Client: The target is a putative restriction endonuclease domain-containing protein from Pseudonocardia, possibly just one domain of it.

Target sequence: MSPSPGSPHRKLSFRLCYLFERARPDDLDVFEAVNVRLGPDRILIPDLAVVDAGPGIDPDAVVWEARHVRLVVGINTAIDRANRQSTADQVKPALYAAAGIGHLLRIDLTAAGPDATGYALRDGRWVETARARPGEELVLDAPVPLTTNLAALLAARRLPG

Starting minibinder, 63 residues: EILEYKISKDAITGKGMSSSAFFKSIDFDKYDPEFLEDKKGNLYVILLDKEGKIRQIYKFPAR

Where is the site?

Consultant: It spans a target helix bearing Arg10, Lys11, Phe14 and Tyr18, the strand from Asp29 to Glu32, and the tail around Leu159. Every structure and binding verdict here comes from computation, not experiment.

Client: The first candidate is Phe23Ser/Phe60Asp/Ala62Met. What do the original residues touch?

Consultant: Phe23, in the binder's second helix, nestles among target Phe14, Cys17, Tyr18 and Glu21. Binder Phe60 meets target Phe14 and Arg10, and binder Ala62 touches target Pro5. The candidate scores far below the start, with no reliable placement. Losing two aromatic rings probably strips away hydrophobic contact.

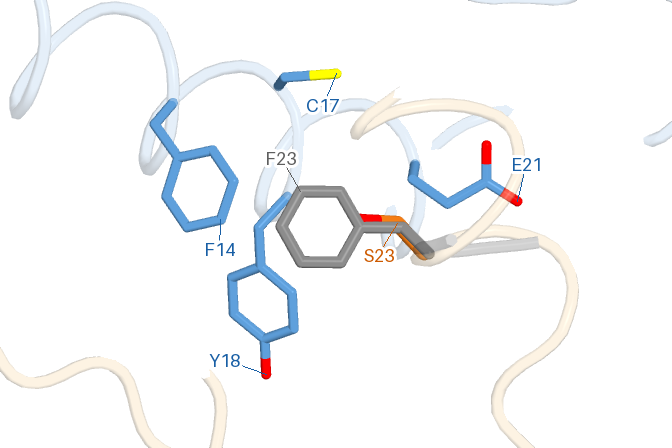
Phe23Ser overlaid on the earlier pose, with the old side chain gray, the new orange, and target Phe14, Cys17, Tyr18 and Glu21 blue. Each close-up shows one of several predicted models, with close polar atoms joined by dashes; some don't hold up in repeat predictions, and the text doesn't count them.

Client: What about Phe28Tyr/Asp29Glu/Glu37Asp?

Consultant: In a binder loop, Phe28 touches target Tyr18 and Arg22, while binder Asp29 has no steady partner. Glu37, on the binder's first strand, pairs with target Lys11. This is predicted to bind more tightly and becomes the running best. The old contacts persist, and Asp37 adds a salt bridge to target Arg158 and backbone hydrogen bonds to Arg157 and Leu159. Securing the tail may help, though no swap is isolated.

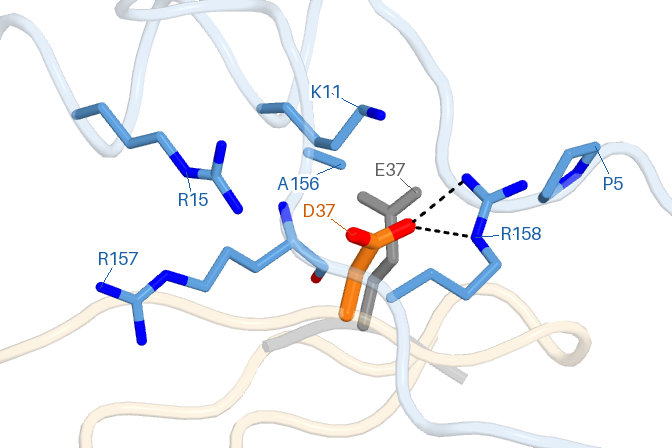
Glu37Asp with target Lys11, Arg15, Arg157 and Arg158.

Client: And Glu4Trp/Phe23Ile/Glu34Trp?

Consultant: Glu4 touches target Leu159, Phe23 sits against the target helix, and Glu34 pairs with target Arg157. The model finds this far less likely to bind and cannot place it reliably. Branched isoleucine may fit poorly, or the tryptophans may be too bulky.

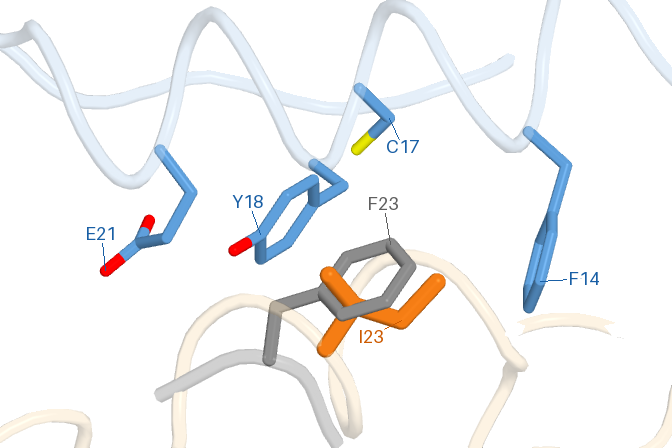
Phe23Ile overlaid on the earlier pose, with target Phe14 and Tyr18.

Client: How does Glu34Ala/Phe35Met/Leu43Asp fare?

Consultant: On the binder's strands, Glu34 pairs with target Arg157, Phe35 covers target Phe14, Arg15 and Tyr18, and Leu43 meets target Arg10, Lys11 and Phe14. It scores far below the running best. No trustworthy complex emerges; burying aspartate beside target Phe14 is one plausible cost.

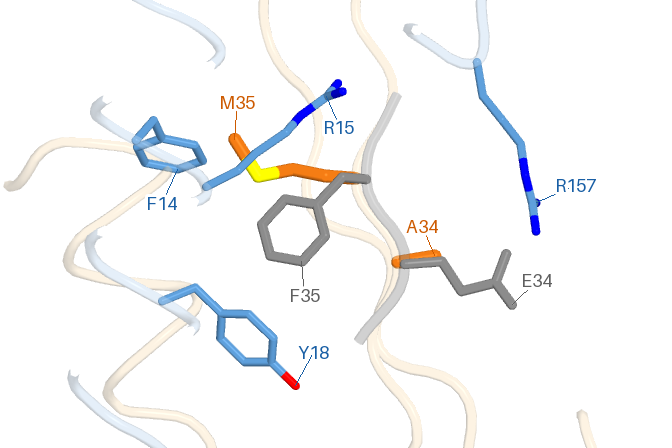
Phe35Met/Glu34Ala overlaid on the earlier pose, with target Phe14, Tyr18 and Arg157.

Client: What of Phe23Leu/Tyr28Phe/Asp37Arg?

Consultant: Both original rings touch target Tyr18, and Asp37 pairs with target Lys11 and Arg158. A far weaker binder is expected, with its position unresolved. Arginine could repel that positive patch, but the other swaps may contribute.

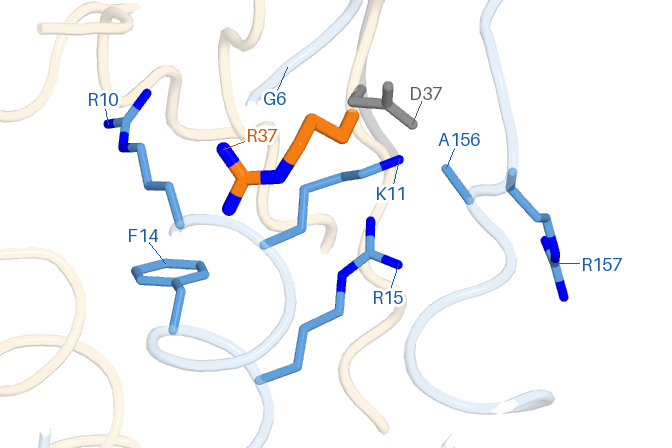
Asp37Arg overlaid on the earlier pose, with target Lys11, Arg15 and Arg157.

Client: And Glu4Asp/Ser8Met, in the binder's first helix?

Consultant: Glu4 touches target Leu159; Ser8 has no lasting contact. This scores above the running best, so both swaps carry forward. Both new residues meet target Leu159 and Pro160, and Asp4 pairs with target Arg157. Binder Glu34 loses that pairing, and binder Lys39 leaves target Gly161. Better coverage of the tail's nonpolar residues plausibly outweighs those losses.

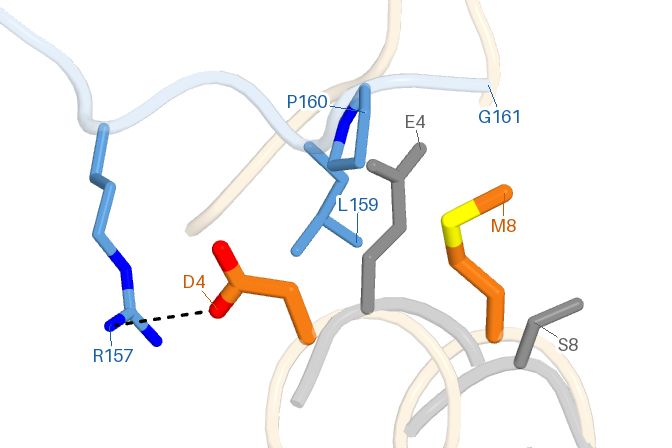
Glu4Asp/Ser8Met with target Arg157, Leu159 and Pro160.

Client: What happens with Asp4Met/Phe35Arg?

Consultant: Asp4 holds the target's tail, and Phe35 lies over target Phe14, Arg15 and Tyr18. Predicted binding is far weaker, without a dependable arrangement. Removing a salt bridge and putting positive charge near target Arg15 could both hurt.

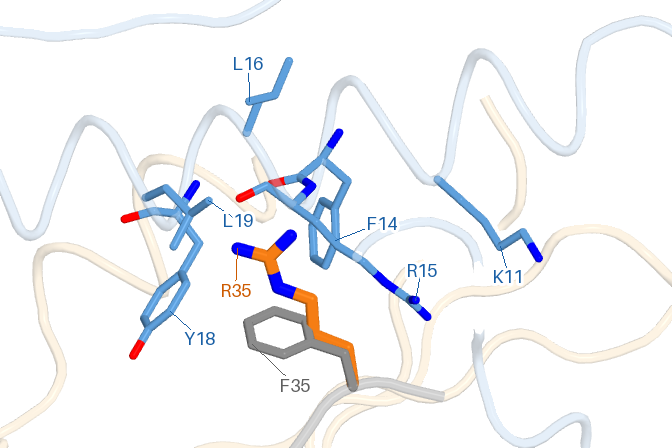
Phe35Arg overlaid on the earlier pose, with target Phe14, Arg15 and Tyr18.

Client: And Phe23Leu/Tyr28Phe, keeping binder Asp37?

Consultant: Phe23 contacts target Phe14, Cys17, Tyr18 and Glu21; Tyr28 contacts target Tyr18 and Arg22. The pair scores far below the running best, and its placement is uncertain. Since the starting binder accommodates Phe28, suspicion falls on Leu23, which lacks a broad, flat ring.

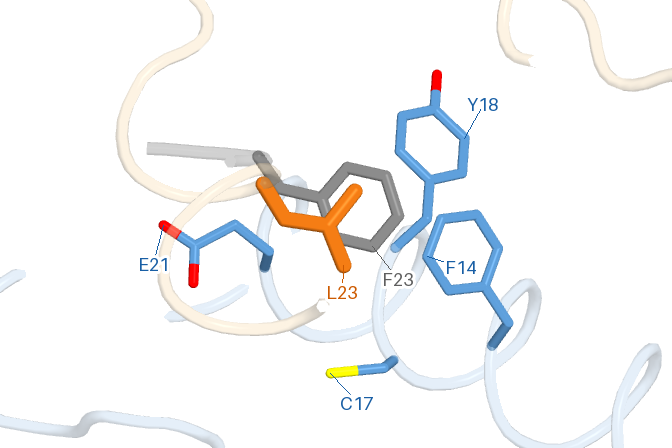
Phe23Leu with target Phe14, Cys17, Tyr18 and Glu21.

Client: What does Ser19Ala do?

Consultant: Ser19, in the binder's second helix, touches target Phe14 and hydrogen-bonds to target Glu32. The candidate scores about level with the running best, which stays. Alanine touches both partners, and binder Lys24 gains a hydrogen bond to target Val30, so the hydroxyl seems dispensable.

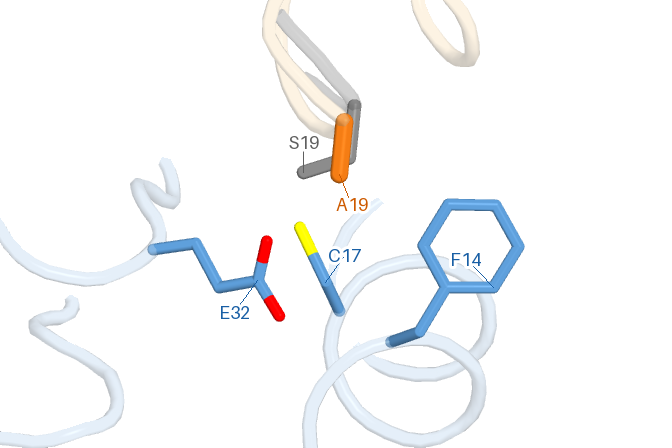
Ser19Ala with target Phe14, Cys17 and Glu32.

Client: How about Ser20Asn/Lys24Arg/Lys40Met?

Consultant: Ser20 hydrogen-bonds to target Val30's backbone, Lys24 pairs with target Glu21 and Asp29, and Lys40 touches target Gly161. Predicted binding is about unchanged, and the swaps are not kept. Asn20 and Arg24 preserve those interactions, probably through similar chemistry. Met40 has no steady partner, and binder Asp4 and Asp37 lose their bonds to target Arg157.

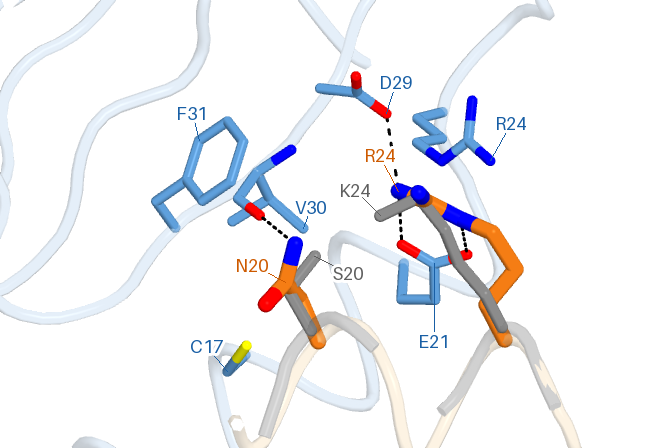
Lys24Arg/Ser20Asn with target Glu21, Asp29 and Val30.

Client: And Gly14Leu?

Consultant: Gly14 lies in a binder loop without steady target contact. The candidate is expected to be a stronger binder and becomes the running best. Leucine finds no partner either; binder Arg63 now touches target Arg10, while binder Phe60 loses its hydrogen bond there. These contacts do not explain the gain.

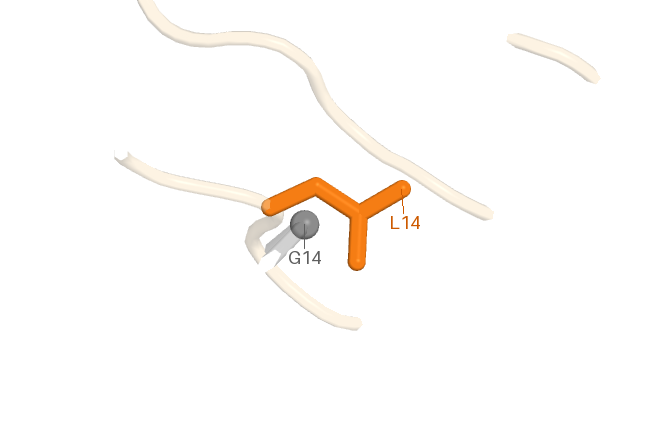
Gly14Leu, with no target residue near enough to draw.

Client: What about Gly41Lys?

Consultant: Gly41, on the binder's second strand, hydrogen-bonds through its backbone to target Arg10. By the model, this candidate is far less likely to bind and has no settled position. A long, positive side chain may be crowded or repelled near target Arg10 and Lys11.

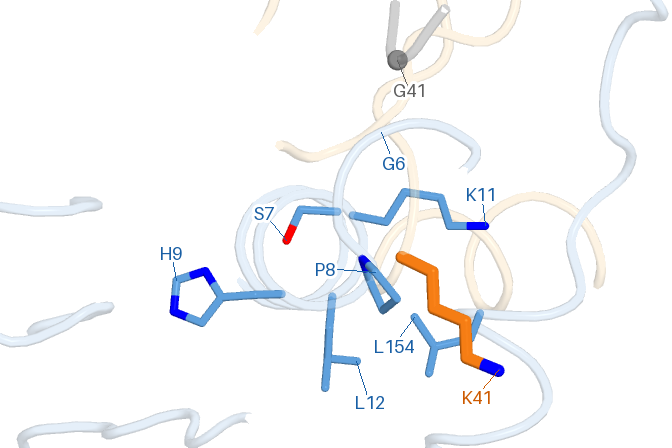
Gly41Lys overlaid on the earlier pose, with target Pro8, His9 and Lys11.

Client: How does Asp38Pro/Leu43Tyr/Arg63Gln compare?

Consultant: Asp38 touches target Leu159, Leu43 meets target Arg10, Lys11 and Phe14, and Arg63 lies against target Arg10. It scores far below the running best, with no credible docking. Proline may distort the binder's first strand, or tyrosine may overfill leucine's space.

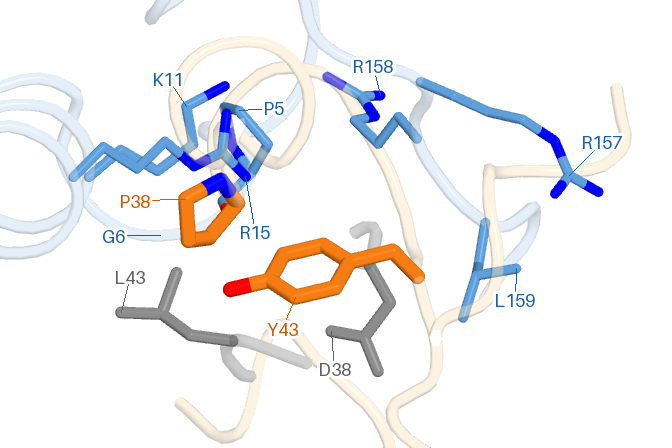
Leu43Tyr/Asp38Pro overlaid on the earlier pose, with target Lys11 and Leu159.

Client: And Phe23His alone?

Consultant: Phe23 rests among target Phe14, Cys17, Tyr18 and Glu21. The candidate is predicted to bind more weakly. Histidine keeps those neighbors and hydrogen-bonds to target Phe14's backbone, while nearby contacts shift. Its ring probably preserves the shape but is too polar to match phenylalanine.

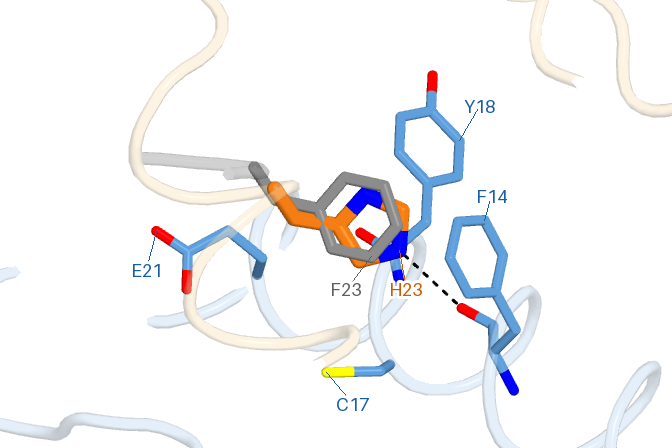
Phe23His with target Phe14, Cys17, Tyr18 and Glu21.

Client: What comes of Asp38Glu/Val45Ala?

Consultant: Asp38 touches target Leu159, and Val45, on the binder's second strand, touches target Phe14. A far weaker binder is expected, with no reliable contacts to inspect. Alanine may leave a cavity, though the longer glutamate could also be responsible.

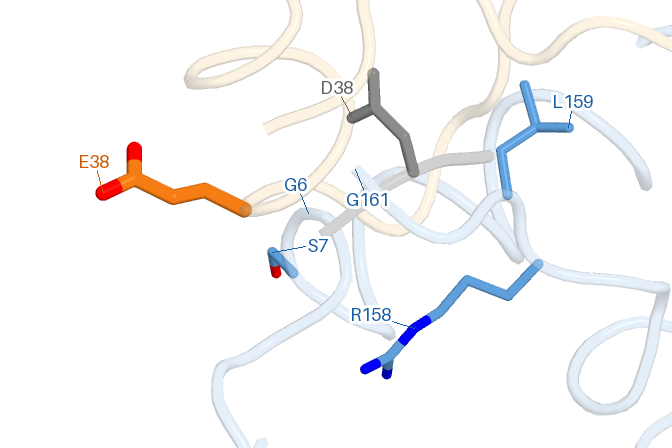
Asp38Glu overlaid on the earlier pose, with target Arg158, Leu159 and Gly161.

Client: And Ser19Met/Phe60Lys?

Consultant: Ser19 and Phe60, the latter on the binder's third strand, both touch target Phe14; serine also bonds to target Glu32. This scores below the running best. Both replacements still meet target Phe14, and Met19 reaches target Ser13 and Cys17, but binder Asp4 and Met8 lose some tail contacts. Lysine may cover the target's ring less well than phenylalanine, though neither swap is isolated.

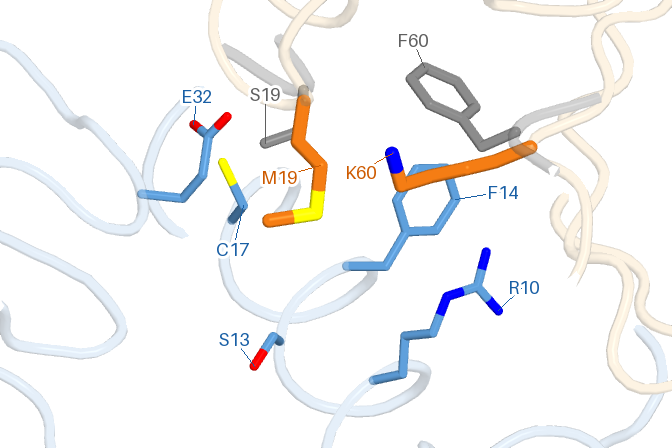
Ser19Met/Phe60Lys with target Ser13, Phe14, Cys17 and Glu32.

Client: Which design is best overall?

Consultant: The one carrying Glu4Asp/Ser8Met/Gly14Leu/Phe28Tyr/Asp29Glu/Glu37Asp. It scores far above the start, with a confidently predicted interface.

Final sequence: EILDYKIMKDAITLKGMSSSAFFKSIDYEKYDPEFLDDKKGNLYVILLDKEGKIRQIYKFPAR

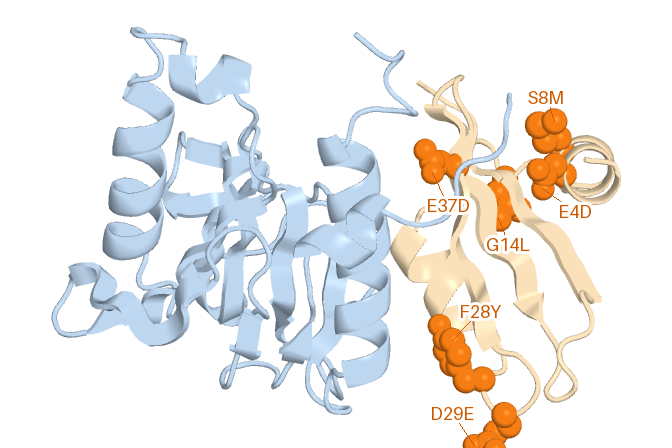
The final complex, with the target pale blue, the binder pale orange, and side chains that differ from the start as orange spheres.

Client: What does this target want from a binder?

Consultant: The predictions favor a hydrophobic face around target Phe14 and Tyr18, built from binder Phe23, Tyr28, Phe35, Leu43, Val45 and Phe60. The case for phenylalanine at 23 is clearest; the others change only in combinations.

Around that face, they favor complementary charges: binder Asp37 by target Lys11 and Arg15, binder Asp4 by target Arg157, and lysine or arginine at binder position 24 by target Glu21 and Asp29. Binder Met8 offers nonpolar contact to the target's tail, and leucine is preferred to glycine at binder position 14 for unclear reasons.

Binder positions 19 and 20 appear to tolerate modest changes. The predictions argue against lysine in place of binder Gly41, and against combinations that shrink the hydrophobic face or put charges into it.